The binder covers a surface formed by the target's N-terminal strand, neighbouring helices and a short stretch of loop and strand further along the chain. The target is a plasmid stabilization system protein from Alphaproteobacteria, possibly a single domain of it, and the binder is an antibody Fv.

Target sequence: MNVNFTPQAIADLGEIHIRISQFDRNAADRVLSRIRQVIEIFESFPLLGREGGVEDTREFAISGLPYTIVYRILSPSDLDILTIVHQRKLYPPQED

Starting design: VH: QVQLVQSGAEVKKPGSSVKVSCKTSGGTVTSPDSNWVRQAPGQGPEWMGRVNLKYGETNYAQKFQGRITITADKSTSTAYMELSSLTSEDTAIYYCARTLKRGLNQRLLYWGQGTLVTVSS VL: QSVLTQPPSASGTPGQRVTISCSGSSSNFIFSSVNWYQHLPGTAPKLLMSSDGSRPSGVPARFSGSKSGTSASLAISGLRSEDEADYYCASRDSVLNEWVFGGGTKLTVL

Backbone model:
């Protein structure tokens, strides 16, 4: 199965790398390498992620990293990575 | 051992078409994609397009959209690239290439020997 | 279609270490592996290295590749006269689903 990326997903990966590189360039490279390895699994196991809250999407939370991959299966041969979201974007306590 | 064997050199007139074949034999190749790359004199390589040999899906570089057709015959493990409306700027060596494996770390590992296409009046 | 930037030429003497650079400015390049090809006239391009450290069987250990951010490098240690060739970098554009090449570097061994 071919894995394709939306422009948003590539921008998200770039932001992840840039932000981590401010503190540790080697850690940034390792995080992207880990994300790449997980995405490669979808090529053989496209149903590995859970069905997402958005119609026709699937989600995979990466163990040991604060990132969730959101993707969509387009056809028997094609899969799009839609975005990579930081789980903490949903973390700030809601104020009452 | 994986081998990609291309059809022989061709001389073409402007306005005509060329069709180059690429047969894969030997070894095991897990990636379904057959890619086409050309290199004109004095220039770097230029990716033209690909076909998925399993499903027949294609993707073409914008520069060639409307002039290129890439097809596959799975029964013979052969891909074909046809380029129409040739001009002298299309004079180049045309290569087929296949990746070692699928995924983000794809590499164009297996290359054909190249097919020289000369376009002259 | 984007193009990767390489110096047009490089040179060295036998035994020296030479590096050839390749740069791209997109987030797609930052994420992608970079592949290096040796190209001799009259032959097919030969894959030498990827920036992830992988090397095809039969490629000498004196060839190495690295990548950091927007830049990748091919290093050739112990330079030999047979290393005189054209060298190209390439990466896959995962948004456009295309391959992108550098303009090439002609390496001269003095």
């Amino acid at each position: 199965m071919n894995v394709n990326f939306t422009p948003q997903a590539i921008a998200d990966l770039g932001e992840i790398h840039i932000r981590i590189s401010q503190f540790d360039r080697n850690a940034a490279d390792r995080v992207l390498s880990r994300i790449r390895q997980v995405i490669e699994i979808f090529e053989s196991f496209p149903l590995l992620g859970r069905e997402g809250g958005v119609e026709d999407t699937r989600e995979f939370a990466i163990s040991g990293l604060p990132y969730t991959i959101v993707y969509r299966i387009l056809s028997p041969s094609d899969l799009d990575i839609l975005t990579i979201v930081h789980q903490r974007k949903l973390y700030p306590p809601q104020e009452d | 051992q994986v081998q990609l064997v291309q059809s022989g050199a061709e001389v073409k007139k402007p306005g005509s078409s060329v069709k180059v074949s690429c047969k894969t034999s030997g070894g095991t190749v897990t990636s379904p994609d057959s890619n086409w790359v050309r290199q004109a004199p004095g220039q770097g390589p230029e990716w033209m397009g690909r076909v998925n040999l399993k499903y027949g899906e294609t993707n073409y570089a914008q520069k060639f959209q409307g002039r290129i057709t890439i097809t596959a015959d799975k029964s013979t493990s052969t891909a074909y690239m046809e380029l129409s409306s040739l001009t002298s700027e299309d004079t180049a060596i045309y290569y087929c290439a296949r990746t070692l494996k699928r995924g983000l770390n794809q590499r164009l590992l297996y290359w054909g020997q190249g097919t020289l296409v000369t376009v002259s009046s | 279609q984007s193009v990767l930037t390489q110096p047009p030429s490089a040179s060295g003497t036998p035994g020296q270490r030479v590096t050839i650079s390749c740069s791209g400015s997109s987030s797609n390049f930052i994420f992608s592996s970079v592949n290096w090809y040796q190209h001799l006239p009259g032959t097919a391009p030969k894959l030498l290295m990827s920036s992830d450290g992988s090397r095809p069987s039969g490629v000498p250990a004196r060839f190495s590749g690295s990548k950091s951010g927007t830049s990748a490098s091919l290093a050739i240690s112990g330079l030999r006269s047979e290393d005189e060739a054209d060298y190209y970098c390439a990466s896959r554009d995962s948004v456009l689903n295309e391959w992108v090449f550098g303009g090439g570097t002609k390496l001269t061994v003095l």

Nothing here is measured: every structure and effect is a prediction. H: and L: mark the binder's heavy and light chains, each numbered sequentially, and residues without a prefix belong to the target. Each candidate makes one replacement in the working design, the best so far, and is compared with it.

## Candidate 1: H:L104R

Problem: H:L104, in CDR-H3, packs against F5, R36 and I39. What happens with arginine here?

Solution: Computed binding goes down sharply, and no reliable pose emerges. Arginine probably fares badly because it brings a positive charge to a largely nonpolar patch beside the positive R36.

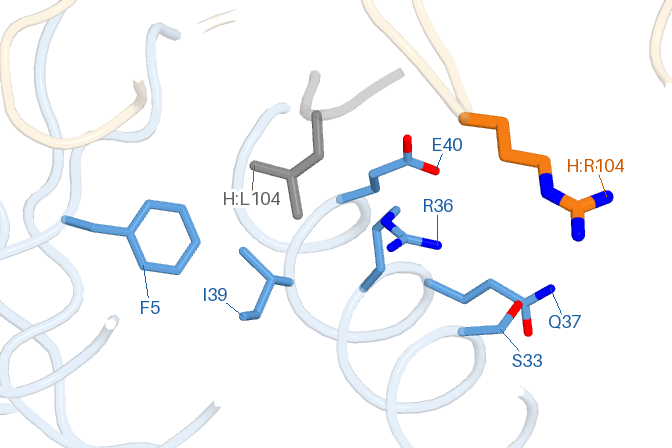
H:L104R is laid onto the earlier pose near F5, R36 and I39, with the old side chain gray, the new one orange and target residues blue. Only one of the repeated predictions is pictured each time, with dashes for its possible hydrogen bonds; the text goes by what most predictions agree on, which may be fewer bonds.

## Candidate 2: L:F31P

Problem: L:F31, in CDR-L1, rests on F5, L13 and R36 and makes a backbone hydrogen bond to R36. How does proline compare?

Solution: Computed binding goes down, and the binder's placement becomes uncertain. Proline lacks the broad aromatic face and constrains the backbone, either of which could spoil the fit.

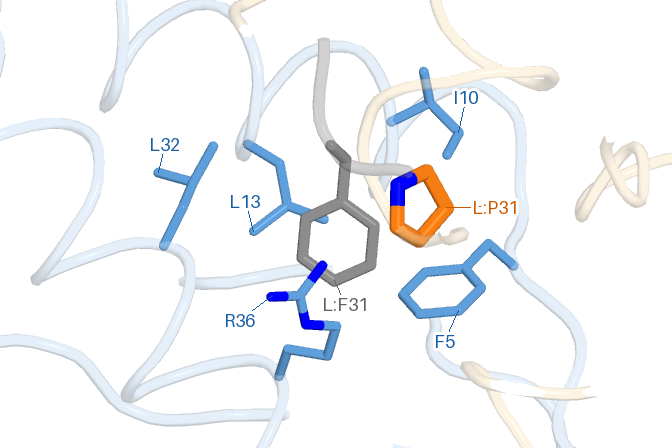
L:F31P is shown with F5, L13, L32 and R36.

## Candidate 3: H:E57K

Problem: H:E57, in CDR-H2, hydrogen-bonds to S77 and lies near the like-charged D78. What does reversing its charge do?

Solution: Computed binding stays about level, so the working design is unchanged. Lysine forms a salt bridge with D78, and L:N97 gains a hydrogen bond to N4. However, the bond to S77 disappears, as does that from H:N105 to E40. Gains and losses may simply cancel.

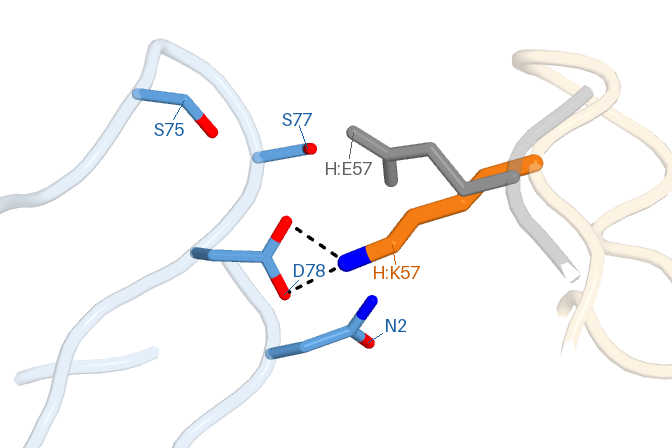
H:E57K is shown with S75, S77 and D78.

## Candidate 4: L:I30E

Problem: L:I30, in CDR-L1, lies against H17. How does glutamate fare in its place?

Solution: Computed binding goes down. With no dependable pose to inspect, one can only infer that a charged group substitutes poorly for isoleucine's nonpolar surface.

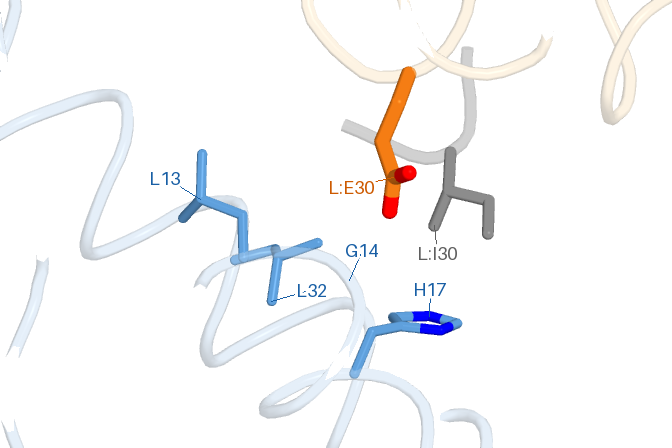
L:I30E is shown with L13, G14, H17 and L32.

## Candidate 5: L:S94N

Problem: L:S94, in CDR-L3, packs on F5, and their backbones share a hydrogen bond. What follows from the longer, still polar asparagine?

Solution: Computed binding goes up by a large margin, and this candidate becomes the working design. Asparagine keeps the packing on F5, though the backbone bond is absent in this model. L:N97 gains a hydrogen bond to N4, while H:G103 loses its backbone bond to E43. The amide may help seat CDR-L3 along the target's strand, but these contacts do not explain so large a gain.

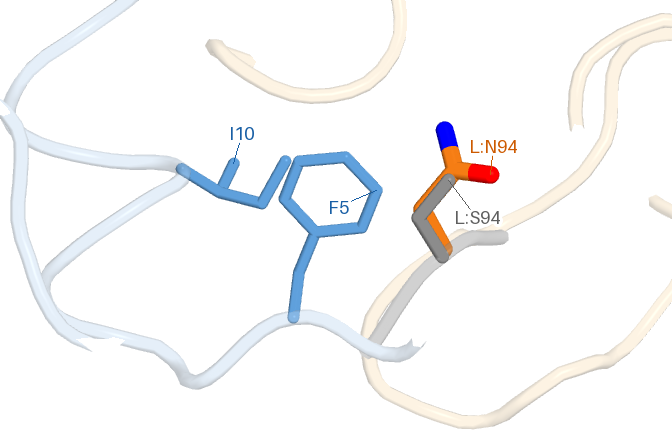
L:S94N is shown with F5 and I10.

## Candidate 6: L:V95S

Problem: L:V95, in CDR-L3, packs against P7 and I10 in a target helix. What does serine do here?

Solution: There is a large fall in computed binding. Serine only grazes F5, P7 and I10, and L:N97 loses its bond to N4. A small polar side chain apparently cannot cover this hydrophobic spot as valine does.

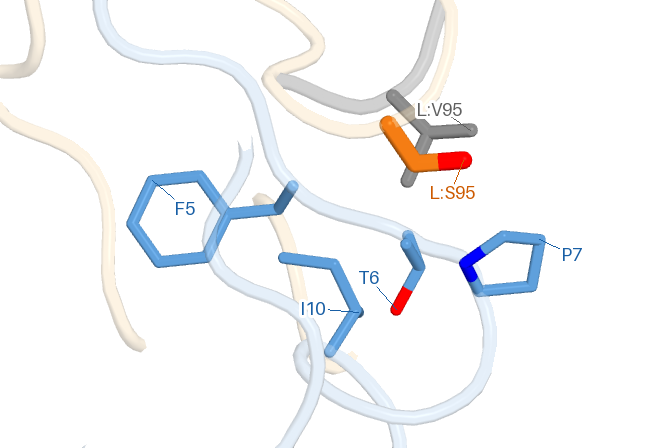
L:V95S is shown with F5, T6, P7 and I10.

## Candidate 7: H:G103P

Problem: H:G103, in CDR-H3, now just brushes E43. What is the effect of a rigid proline?

Solution: Computed binding goes down. Proline makes equally faint contact with E43, and elsewhere L:S68 loses a hydrogen bond to R25. The local contacts offer no explanation, though the loop may need glycine's backbone freedom.

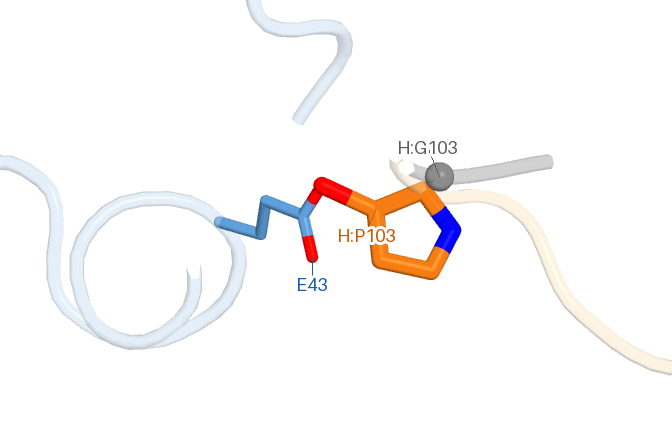
H:G103P is shown with E43.

## Candidate 8: L:V95Y

Problem: L:V95 sits against P7 and I10. How does a large aromatic side chain compare?

Solution: Tyrosine sends computed binding far down and leaves the pose unresolved. The ring is probably too bulky. Taken with serine, this suggests a spot that selects for both size and nonpolar character.

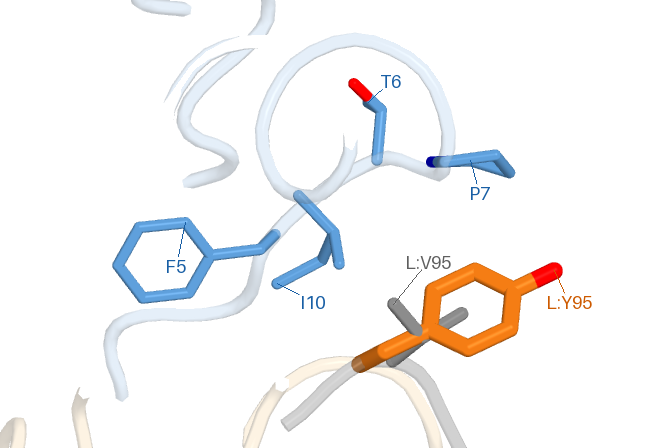
L:V95Y is shown with F5, T6, P7 and I10.

## Candidate 9: L:S27Y

Problem: L:S27, in CDR-L1, packs on I10. What changes with tyrosine?

Solution: Computed binding goes down steeply. Tyrosine reaches both I10 and G14, and the heavy chain gains contacts with M1, P76 and S77. Yet L:I30 leaves H17, and L:S68 loses its hydrogen bonds to R25 and D29. The ring may push the light chain out of position, at a cost the new contacts do not repay.

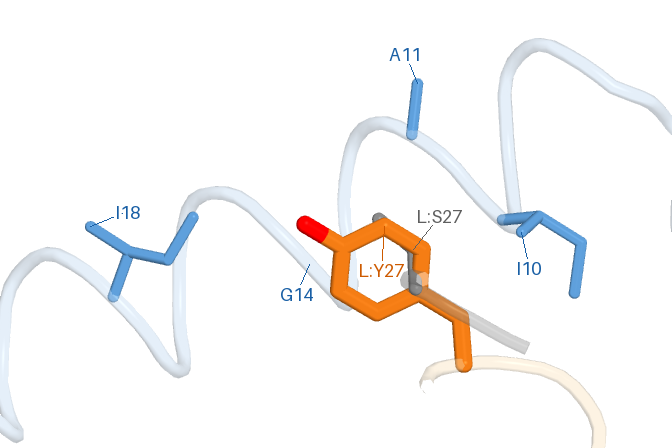
L:S27Y is shown with I10, A11, G14 and I18.

## Candidate 10: L:I30H

Problem: L:I30 packs against H17. What happens when it becomes histidine?

Solution: A large drop in computed binding follows, with no trustworthy pose. Histidine, like glutamate, is more polar than isoleucine and differently shaped, so the position seems to prefer an aliphatic side chain.

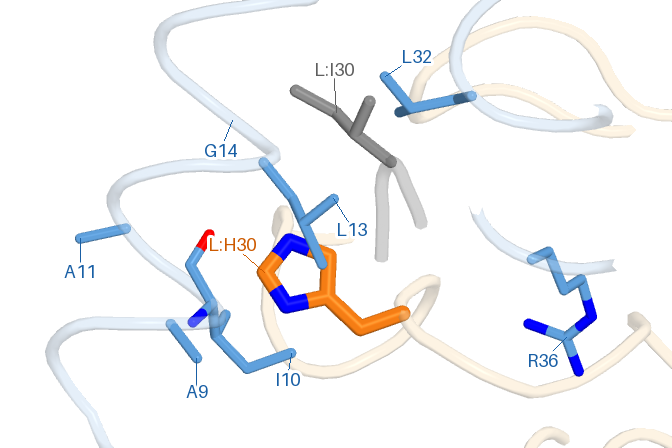
L:I30H is laid onto the earlier pose near I10, L13, G14 and L32.

## Candidate 11: L:N97W

Problem: L:N97, in CDR-L3, hydrogen-bonds to N4. How does tryptophan fare against this strand?

Solution: Computed binding goes down. Tryptophan keeps a hydrogen bond to N4 and spreads over N2, V3 and N4, while L:V95 gains packing on F5 and L:S68 loses its bond to R25. The contacts leave the decline largely unexplained, although a bulky ring may suit this fairly polar stretch poorly.

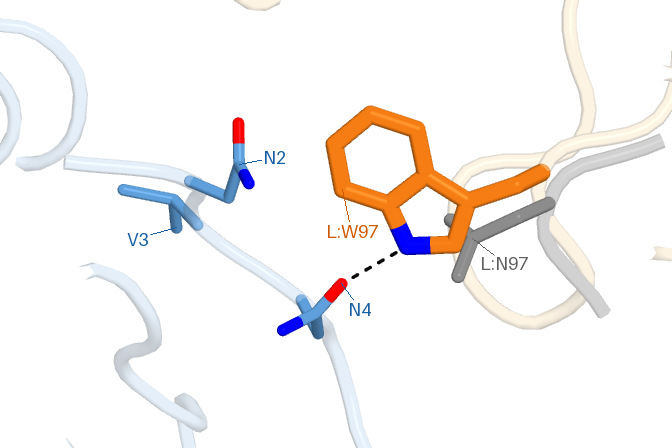
L:N97W is shown with N2, V3 and N4.

## Candidate 12: H:R107Y

Problem: H:R107, in CDR-H3, has no lasting contact with the target. What does tyrosine change?

Solution: Computed binding goes up, and the replacement joins L:S94N in the working design. Tyrosine makes no lasting contact either, but the pose shifts. H:D33 gains a hydrogen bond to N2, H:E57 gains one to S75, and H:Y55 packs on P76. Meanwhile H:L104 leaves F5, L:S27 leaves I10, and H:N105 loses its bond to E40. The benefit is presumably indirect, perhaps through a change in how CDR-H3 sits.

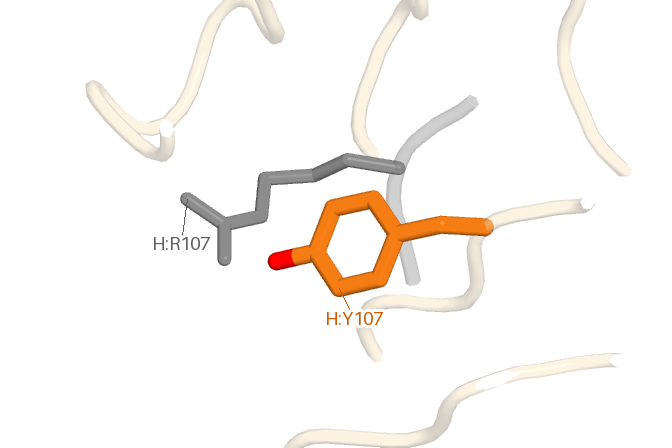
H:R107Y is shown with no target residue near enough to draw.

## Candidate 13: L:F31R

Problem: L:F31 now packs against F5, L13, L32 and R36. What does arginine do in this setting?

Solution: Computed binding goes down heavily, and the prediction settles on no clear pose. Arginine would put a charge among hydrophobic residues and next to R36. Both it and proline remove the aromatic ring, which this patch appears to need.

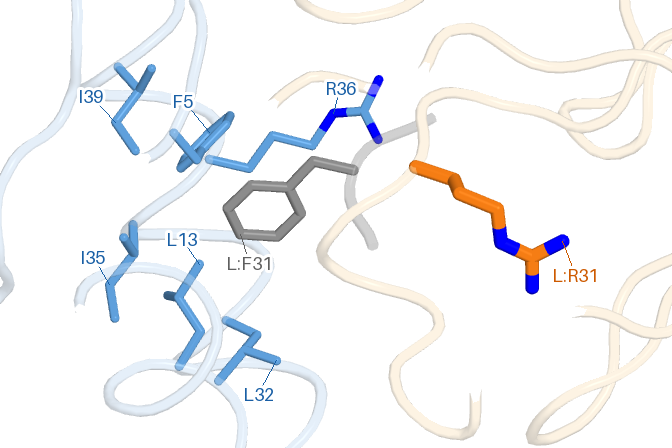
L:F31R is laid onto the earlier pose near F5, L13, L32 and R36.

## Candidate 14: H:G103Y

Problem: H:G103 lightly touches E40 and E43. What comes of giving it a tyrosine side chain?

Solution: The change brings computed binding down. Tyrosine packs on E40, but neighbouring H:L104 loses its backbone hydrogen bond to that residue. As with proline, the loop may be less able to adopt a shape that glycine permits.

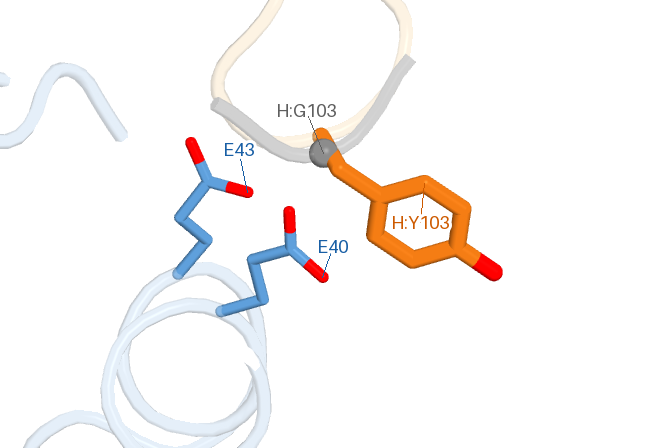
H:G103Y is shown with E40 and E43.

## Candidate 15: L:V95A

Problem: L:V95 still packs on P7 and I10. How does the smaller, nonpolar alanine compare?

Solution: Computed binding goes down a long way. Alanine scarcely reaches F5 and I10, and L:N97 loses a hydrogen bond to D78, although L:F31 gains a backbone bond to R36. Nonpolar character alone seems insufficient: all the variants here point to valine's size and branched shape.

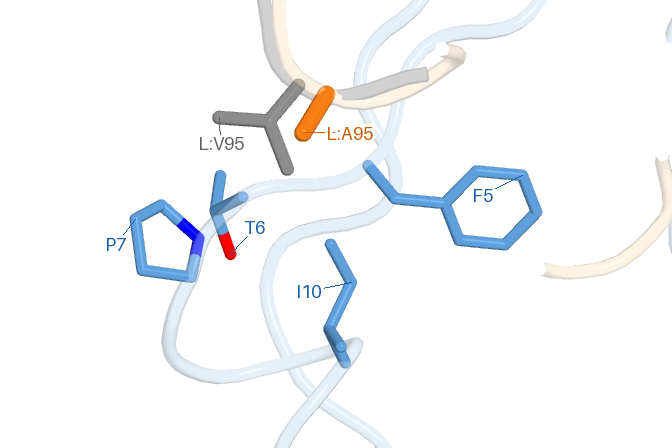
L:V95A is shown with F5, T6, P7 and I10.

## The resulting design

The best design overall is candidate 12, carrying L:S94N + H:R107Y. Its computed binding is far above that of the start, and its interface is predicted with moderate confidence.

Final design: VH: QVQLVQSGAEVKKPGSSVKVSCKTSGGTVTSPDSNWVRQAPGQGPEWMGRVNLKYGETNYAQKFQGRITITADKSTSTAYMELSSLTSEDTAIYYCARTLKRGLNQYLLYWGQGTLVTVSS VL: QSVLTQPPSASGTPGQRVTISCSGSSSNFIFSSVNWYQHLPGTAPKLLMSSDGSRPSGVPARFSGSKSGTSASLAISGLRSEDEADYYCASRDNVLNEWVFGGGTKLTVL

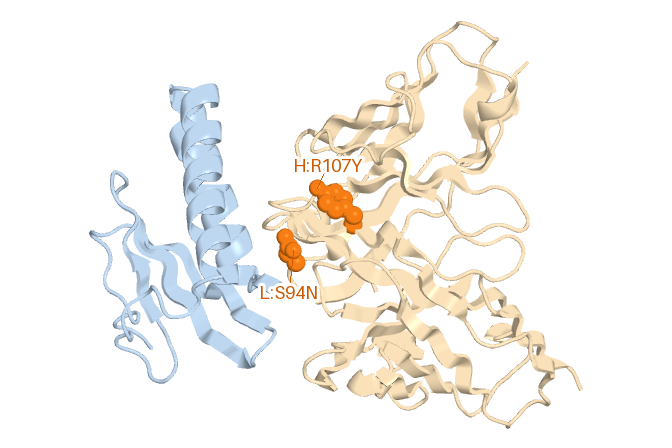
The whole final complex is shown with the target pale blue, the binder pale orange and the side chains that differ from the start as orange spheres.

## What this target wants

The predictions favor well-fitted nonpolar side chains against the target's helices and F5. These are an aromatic L:F31 on F5, L13, L32 and R36, a compact branched L:V95 on P7 and I10, and an aliphatic L:I30, which ends up on I10 and L13. H:L104 similarly covers V3, R36, I39, E40 and E43.

Along the N-terminal strand, the final model uses polar partners. L:N94, favored over serine, packs on F5 and pairs with its backbone again. L:N97 lies on N4 and hydrogen-bonds to D78. Support also comes from positions never varied: L:R92 bonds to V3 and N4, H:D33 and H:Q106 bond to N2, and H:K101 forms a salt bridge with E43.

Glycine is favored at H:103, and tyrosine over arginine at H:107, away from direct contact. Reversing the charge of H:E57 brings no predicted advantage. The predictions argue against charged or polar replacements in the hydrophobic patches, proline at L:31 or H:103, a smaller residue at L:95, and bulky rings at L:27, L:95, L:97 or H:103, even where they add contacts.